# Editing an antibody against a T cell receptor variable domain

A tyrosine on one of the target's strands stands at the heart of this site, with other aromatic residues on one side and a polar loop on the other. The target is T cell receptor alpha variable 14/delta variable 4, and the binder is an antibody Fv. All structures and binding effects here were calculated by computer, not measured.

Target: MSLSSLLKVVTASLWLGPGIAQKITQTQPGMFVQEKEAVTLDCTYDTSDPSYGLFWYKQPSSGEMIFLIYQGSYDQQNATEGRYSLNFQKARKSANLVISASQLGDSAMYFCAMRE

Starting Fv: VH: QVQLVQSGGEVKKPGASVKVSCKASGYIPPDQVFSWVRQAPGQGLEWMGWIIRHVGLPNYEQKFQGRVTMTTDTSTGTAYMELRSLTSDDTAVYYCARNRPSDLGSKFGGGMDVWGQGTTVTVSS VL: DIQLTQSPDSLAVSLGERATINCKSSQSLLDYNLKKDSLAWYQQKPGQPPKLLIYWASTRESGVPDRFSGSGSGTDFTLTISSLQAEDVAVYYCQQSYDAPFTFGGGTKVDIK

The two are predicted to dock like this:
Amino acid sequence: MSLSSLLKVVTASLWLGPGIAQKITQTQPGMFVQEKEAVTLDCTYDTSDPSYGLFWYKQPSSGEMIFLIYQGSYDQQNATEGRYSLNFQKARKSANLVISASQLGDSAMYFCAMRE
Amino acid sequence: QVQLVQSGGEVKKPGASVKVSCKASGYIPPDQVFSWVRQAPGQGLEWMGWIIRHVGLPNYEQKFQGRVTMTTDTSTGTAYMELRSLTSDDTAVYYCARNRPSDLGSKFGGGMDVWGQGTTVTVSS
Amino acid sequence: DIQLTQSPDSLAVSLGERATINCKSSQSLLDYNLKKDSLAWYQQKPGQPPKLLIYWASTRESGVPDRFSGSGSGTDFTLTISSLQAEDVAVYYCQQSYDAPFTFGGGTKVDIK
């Protein structure tokens, strides 16, 4: 395994909901993942509202925020878009991002966000 | 049966802004995705961006970032797209479309199953 | 950005004959979890908005005649009109929804020979 086959993933918390001091917890330290391996990024959240949405974004070193995936609290299926999916566990208030078949271009800071 | 009705055509001068409305009839889920697509005369289709209805969270194609604003009015079921700093290159028919409601866990994989009639925007001096 | 290349640019087919339109993607459109390709086909007649024909590469939209079918996987996709009707004269577009921006192919104009 060469260093060129590793990617760096960093997570940060972001709150997008108005009016409630609810927050998202993303406590994973930066990590290195071998290319083509799956990676799971943790997100837990806190809310008393039964209607909400969870989002994942990435910010590569170029700085732009790139939308990845959305999960509605009433959606019947865990979200999936391309190589991204969510392990959405409503009862545990977690919405972990799975990046399948990781690529060097996946090296970025990843943000979990919630809106009520 | 959902229908999308767009606002009427407009003629604008370079540097102006245009705001196109798209009113949905019938029931629209809170997490409904609305997409905006434009088509210059004699040209193909160009995706501009989308917005999730009740969340009001837009996503824009990079060439429009900073010039476009997409919003929704949940009380009327209307989506809006405003394009600023118009040039003649922005002359096109602008379409709104709904993305098929969540299919197999994907917001986008089911395609755009309902389209508005289109709004012609002409930018000329 | 994912590029979609349609071929041919235009096609003339006799009534009742088969029309075949190809769409090639610069990368795989196969959704990792669903094992379905995030590709749609649209029909557009002059002065009208596009109309969805096919989604998930091969699923026919409700109300679309059986003569329309989609096939292919990964990077290579085909729209087939098994017996061309006069009302099928239109421009056909493929679109990917695998990764934003959700790009369209350049279109294929289908006419009666």

Binder residues are marked HC (heavy chain) or LC (light chain) and numbered sequentially along each chain; unmarked residues belong to the target. Each mutant was compared with the baseline, the best design up to that point.

## 1. HC G105F, HC F108Y

In CDR-H3, HC Gly105 hydrogen-bonded to Thr80 backbone to backbone, and HC Phe108 lay against Glu81. Editing both was predicted to be severely damaging. No reliable pose emerged; added bulk may have crowded this close approach to the target's loop.

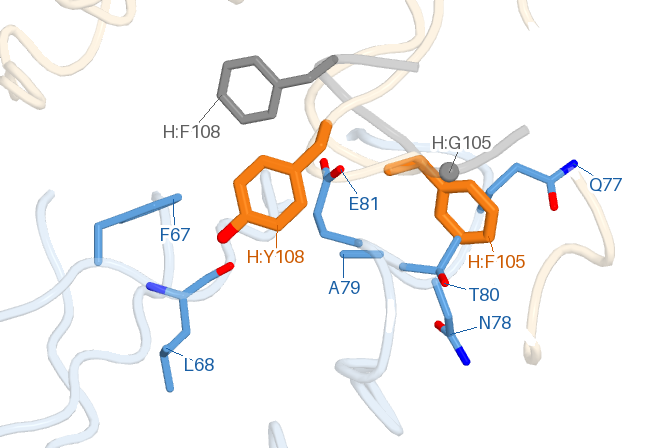
HC G105F and HC F108Y overlaid on the earlier pose near Thr80 and Glu81, with old side chains gray, new ones orange and target residues blue. Each close-up shows one of several predicted models, with close polar atoms joined by dashes; the description keeps to bonds found in a majority of the models.

## 2. HC S102N, LC N33F

HC Ser102 had no steady contact, while LC Asn33 in CDR-L1 hydrogen-bonded to Thr80. The pair was computed to be unfavorable. HC Asn102 only grazed Asp75, and LC Phe33 rested against Arg83, Tyr84, Ser85 and Ser100. That packing perhaps failed to repay the lost hydrogen bond.

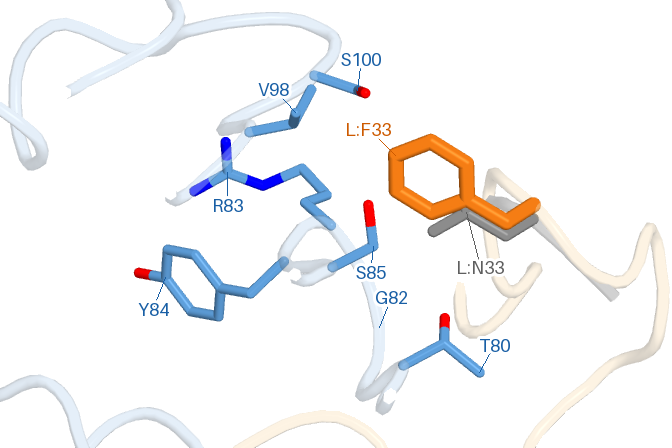
LC N33F with Thr80, Arg83, Tyr84, Ser85 and Ser100.

## 3. HC N59W, HC S106D, LC Y32R

HC Asn59 brushed Phe67, HC Ser106 hydrogen-bonded to Glu81, and LC Tyr32 touched Ser100 while its backbone bonded to that of Gly82. These edits were predicted to destabilize the complex greatly. The pose became uncertain. Repulsion between HC Asp106 and Glu81 is one plausible cause.

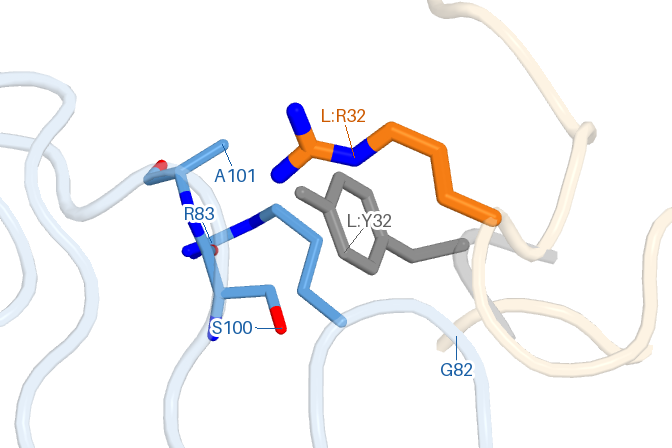
LC Y32R overlaid on the earlier pose near Gly82, Arg83 and Ser100.

## 4. HC L57V, HC S106P, LC Y32L

Here the edits replaced HC Leu57, which leaned on Tyr57, along with the Glu81 partner HC Ser106 and the Gly82 and Ser100 partner LC Tyr32. Predicted binding diminished sharply, and no dependable pose was found. Proline cannot donate serine's hydrogen bond, although the two smaller hydrophobic side chains may also have contributed.

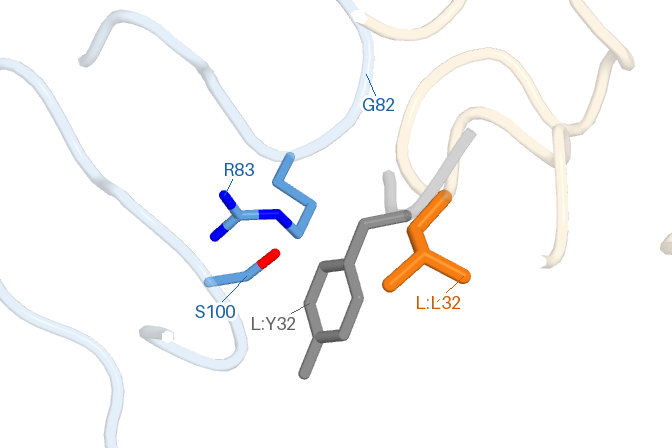
LC Y32L with Gly82, Arg83 and Ser100.

## 5. HC W50E, HC I52D

In CDR-H2, HC Trp50 sat against Phe67 and HC Ile52 against Tyr70. Making both acidic was computed to be highly unfavorable. The model could not place the antibody confidently, probably because burying carboxylates against aromatic rings sacrifices both hydration and hydrophobic packing.

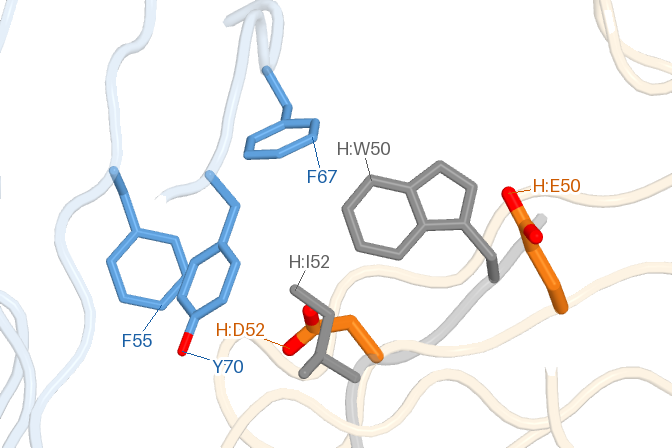
HC I52D and HC W50E with Phe55, Phe67 and Tyr70.

## 6. HC D31V, HC S106Y, LC N33Y

HC Asp31 in CDR-H1 touched Tyr70, close to the like-charged Asp75. HC Ser106 and LC Asn33 hydrogen-bonded to Glu81 and Thr80, respectively. This mutant was predicted to be very damaging and had no trustworthy pose. Any relief of charge repulsion was presumably outweighed by swapping two small polar partners for bulky rings.

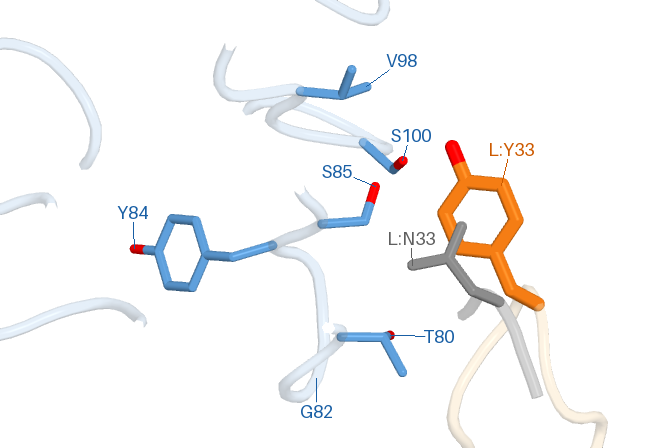
LC N33Y overlaid on the earlier pose near Thr80, Tyr84 and Ser85.

## 7. HC W50I, HC N59A, HC G105A

HC Trp50 contacted Phe67, HC Asn59 just reached it, and HC Gly105 held the Thr80 backbone. Together the edits were predicted to destabilize the complex severely. Its geometry was left unresolved. Reduced coverage of Phe67 or an altered CDR-H3 backbone could be responsible.

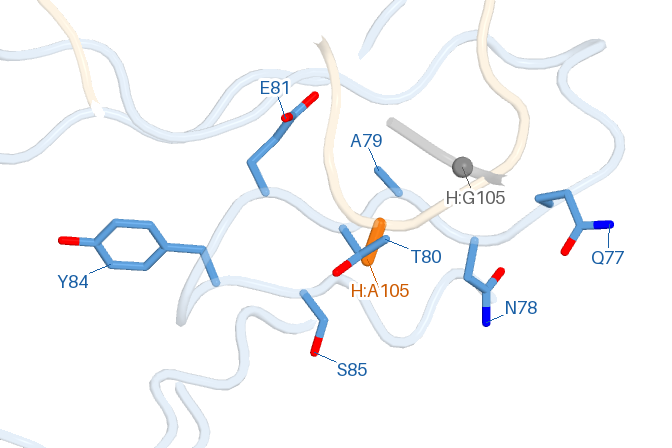
HC G105A overlaid on the earlier pose near Ala79, Thr80 and Glu81.

## 8. HC L57F, LC D31S

HC Leu57 touched Tyr57, while LC Asp31 hydrogen-bonded to Thr80 and the Gly82 backbone. The combination was predicted to boost binding and became the baseline.

HC Phe57 now met Phe55 and Arg115, whereas LC Ser31 only skimmed Thr80 and Gly82. Hydrogen bonds appeared from HC Asn59 to Tyr57 and from LC Asn33 to Ser85, though HC Val55 lost its Tyr70 contact and its bond to Arg115. Either the new aromatic packing or the removal of a charge near Glu81 may have helped.

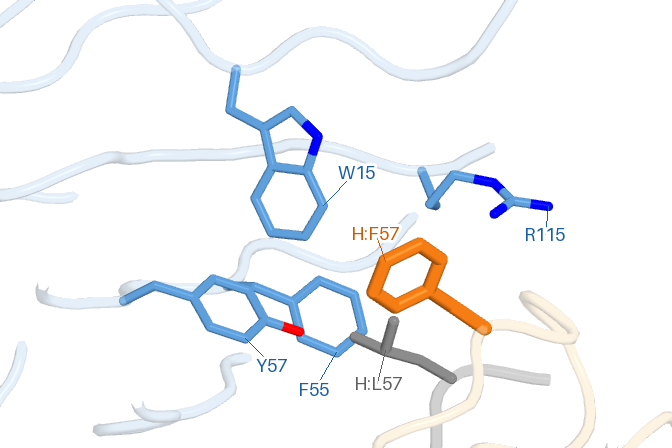
HC L57F with Phe55, Tyr57 and Arg115.

## 9. HC G56D, LC S31N

HC Gly56 had only marginal contact with Arg115, as did LC Ser31 with Thr80 and Gly82. The edits were predicted to be advantageous, and both were carried forward.

HC Asp56 touched Leu16, and LC Asn31 restored a hydrogen bond to Thr80. HC Arg53 also engaged Ser51 and Tyr52, while HC Phe57 left Phe55. A neutral amide plausibly suits Thr80, but its share of the gain was not isolated.

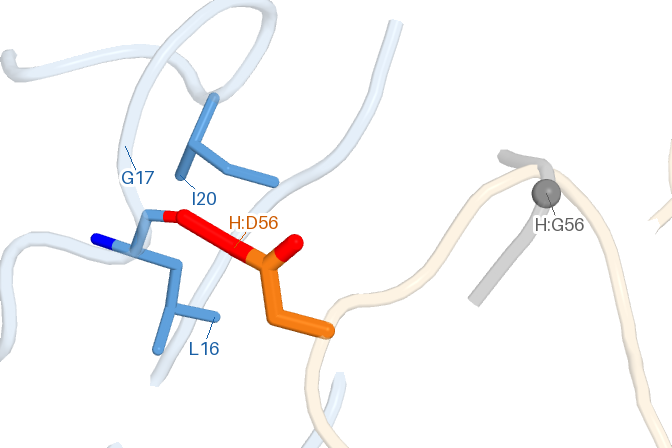
HC G56D near Leu16, Gly17 and Ile20, with the old binder overlaid on the new pose.

## 10. HC R53W, HC F57Y

HC Arg53 hydrogen-bonded to Ser51, Tyr70 and the Tyr52 backbone. HC Phe57 lay among Leu14, Leu16, Tyr57 and Met65. Replacing them was predicted to be tolerated, without displacing the baseline.

HC Trp53 found no steady partner, and HC Tyr57 contacted Leu16, Phe55 and Arg115. New hydrogen bonds from HC His54 to Ser51 and HC Asn59 to Tyr57 may have offset the losses.

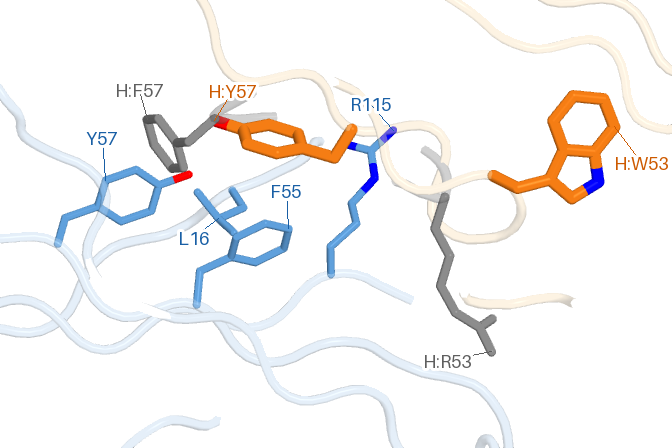
HC F57Y and HC R53W with Leu16, Phe55 and Arg115, the old binder overlaid on the new pose.

## 11. HC D103S, LC E61D

Neither HC Asp103 in CDR-H3 nor LC Glu61 in CDR-L2 touched the target consistently. The edits were computed to be neutral and were not kept. HC Ser103 merely brushed Gln77 and LC Asp61 stayed clear, as expected for peripheral positions.

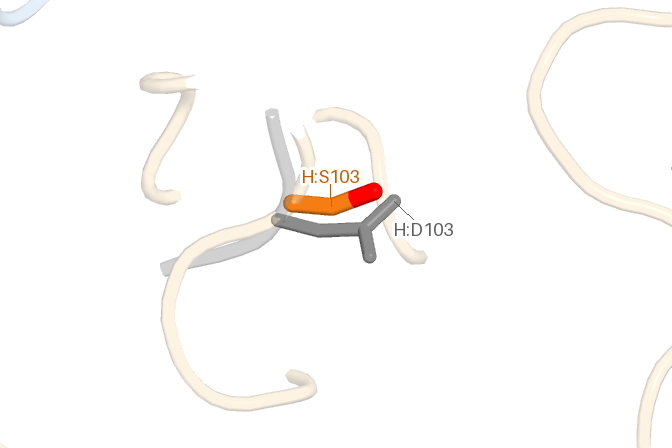
HC D103S, with no target residue near enough to draw.

## 12. HC P29F, HC F57L, LC P101K

HC Pro29 and LC Pro101 lacked steady contacts, and HC Phe57 touched Leu14, Leu16, Tyr57 and Met65. This mutant was predicted to stabilize the complex, making it the new baseline.

The restored HC Leu57 settled against Phe55, Tyr70 and Arg115. HC Val55 regained Tyr70 and its backbone bond to Arg115, and HC His54 replaced HC Arg53 at Ser51. Leucine may fit this aromatic patch more snugly. HC Phe29 and LC Lys101 made no steady contacts, but could have acted through loop shape.

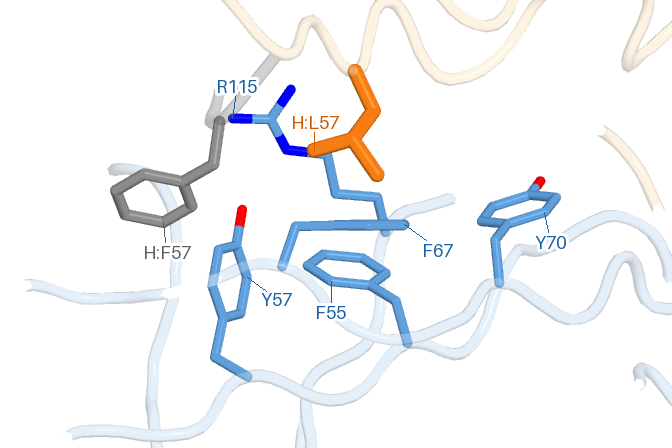
HC F57L with Phe55, Tyr70 and Arg115, the old binder overlaid on the new pose.

## 13. HC G105S, LC N31L

Both original residues held Thr80: HC Gly105 backbone to backbone, and LC Asn31 through hydrogen bonds to its side chain and backbone. The edits were predicted to diminish binding.

HC Ser105 kept the backbone bond and added hydrogen bonds to Gln77 and Asn78, while LC Leu31 simply rested on Glu81 and Gly82. Losing the amide's bonds, or glycine's backbone freedom, may have cost more than the extra contacts returned.

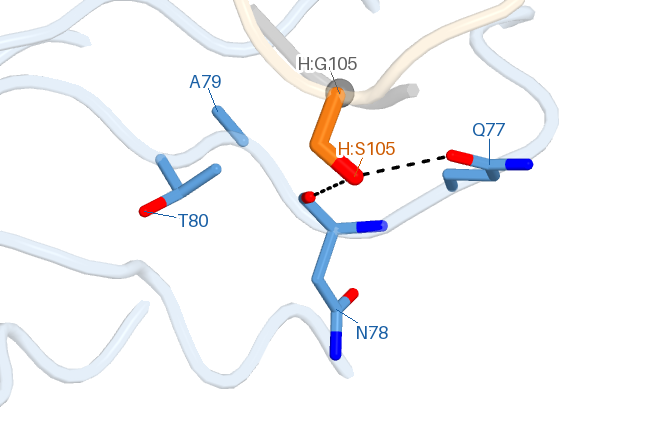
HC G105S with Gln77, Asn78, Ala79 and Thr80.

## 14. LC Y32F, LC D99S

LC Tyr32 bonded to the Gly82 backbone and lay against Arg83, Ser100 and Ala101; LC Asp99 in CDR-L3 grazed Phe67. The pair was predicted to be tolerated, and the baseline stayed. LC Phe32 preserved all those contacts, suggesting that the hydroxyl was dispensable. LC Ser99 had no steady partner.

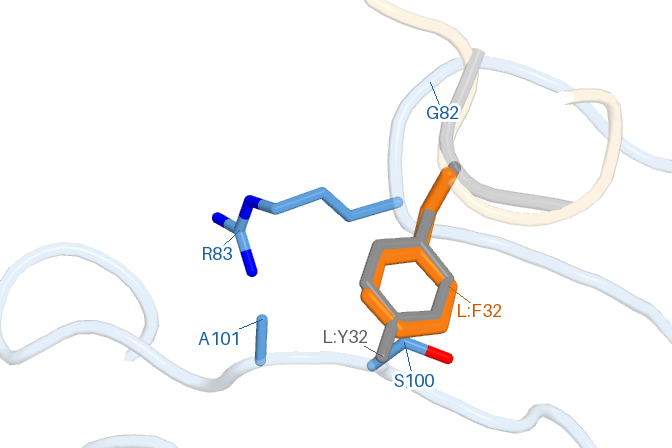
LC Y32F with Gly82, Arg83, Ser100 and Ala101.

## 15. LC Y32R, LC L34P

LC Tyr32 spanned Gly82, Arg83, Ser100 and Ala101, and LC Leu34 covered Thr80. Changing both was computed to be unfavorable.

LC Arg32 kept the backbone bond but lost Ala101, LC Pro34 hardly reached Thr80, and LC Asn31 lost its bond to the Thr80 backbone. Proline may have distorted CDR-L1, and a positive charge beside Arg83 may also have hurt.

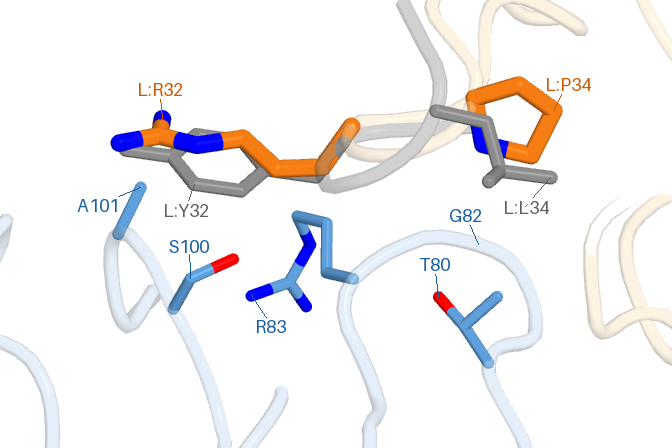
LC Y32R and LC L34P with Thr80, Gly82, Arg83 and Ser100.

## 16. HC D31T, HC L57E

HC Asp31 now hydrogen-bonded to Tyr70, still near Asp75, and HC Leu57 contacted Phe55, Tyr70 and Arg115. The edits were predicted to be heavily damaging. No credible pose remained. Despite nearby Arg115, glutamate probably suited the aromatic patch poorly, and the bond to Tyr70 may have been lost too.

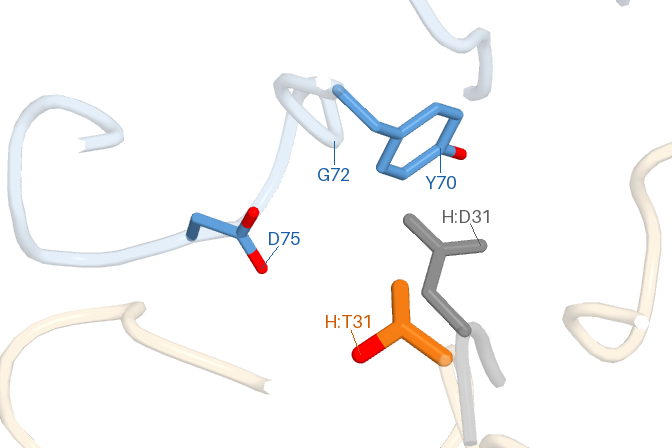
HC D31T overlaid on the earlier pose near Tyr70, Gly72 and Asp75.

## 17. HC L57I, LC L30T

HC Leu57 touched Phe55, Tyr70 and Arg115, while LC Leu30 just skimmed Gly82. This mutant was computed to be neutral and was not adopted. HC Ile57 retained only Phe55, and LC Thr30 had no steady contact. New backbone bonds from HC Leu104 and HC Gly105 to Gln77 may have compensated.

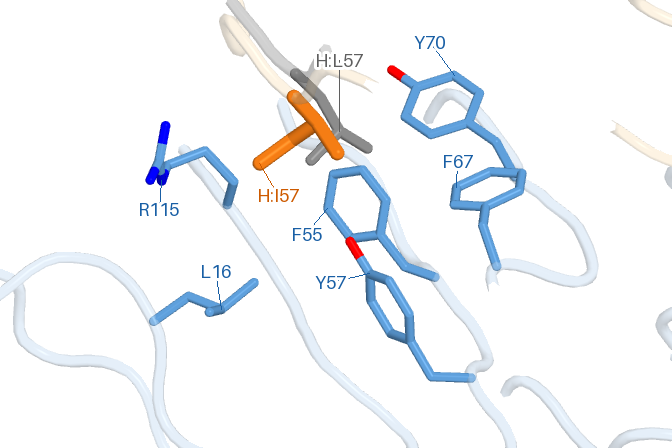
HC L57I with Phe55, Tyr70 and Arg115.

## The best design

Mutant 12 was best overall, with a confidently modelled interface and predicted binding far better than the start. Its net edits were HC P29F, HC G56D, LC D31N and LC P101K, with HC Leu57 back in place.

Final Fv: VH: QVQLVQSGGEVKKPGASVKVSCKASGYIFPDQVFSWVRQAPGQGLEWMGWIIRHVDLPNYEQKFQGRVTMTTDTSTGTAYMELRSLTSDDTAVYYCARNRPSDLGSKFGGGMDVWGQGTTVTVSS VL: DIQLTQSPDSLAVSLGERATINCKSSQSLLNYNLKKDSLAWYQQKPGQPPKLLIYWASTRESGVPDRFSGSGSGTDFTLTISSLQAEDVAVYYCQQSYDAKFTFGGGTKVDIK

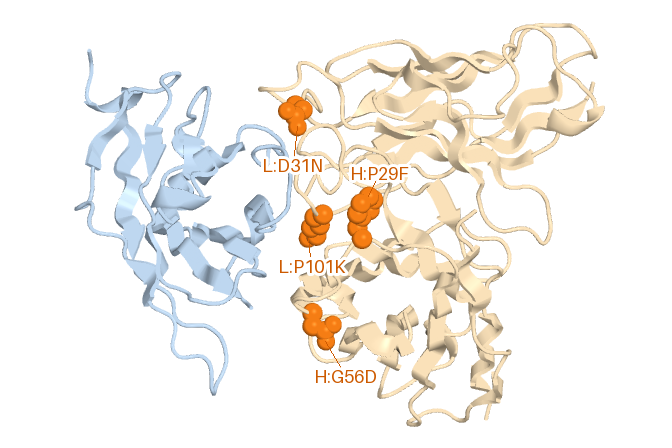
The final complex, with the target pale blue, the binder pale orange and side chains that differ from the start as orange spheres.

## What this target wants

Every mutant combined edits, so individual preferences remain inferences.

Over Phe55, Phe67 and Tyr70, the predictions favor hydrophobic side chains: HC Trp50, HC Ile52, HC Val55 and HC Leu57, with isoleucine or an aromatic ring also workable at HC 57. Nearby, the best model had HC Asp31 hydrogen-bonded to Tyr70, HC His54 to Ser51, and the backbones of HC Val55 and HC Asp56 to Arg115.

Along Thr80 to Gly82, they favor backbone pairing and small, neutral hydrogen-bonding residues: HC Gly105, HC Ser106, LC Asn31 and LC Asn33. Around these belong an aromatic ring at LC 32, packing from LC Leu34, LC Tyr98 and HC Phe108, and the salt bridge from HC Lys107 to Asp75.

The predictions argue against acids at HC 50, 52 and 57, replacing HC Gly105 or HC Ser106, large hydrophobic residues at LC 31 or 33, and pairing arginine at LC 32 with proline at LC 34.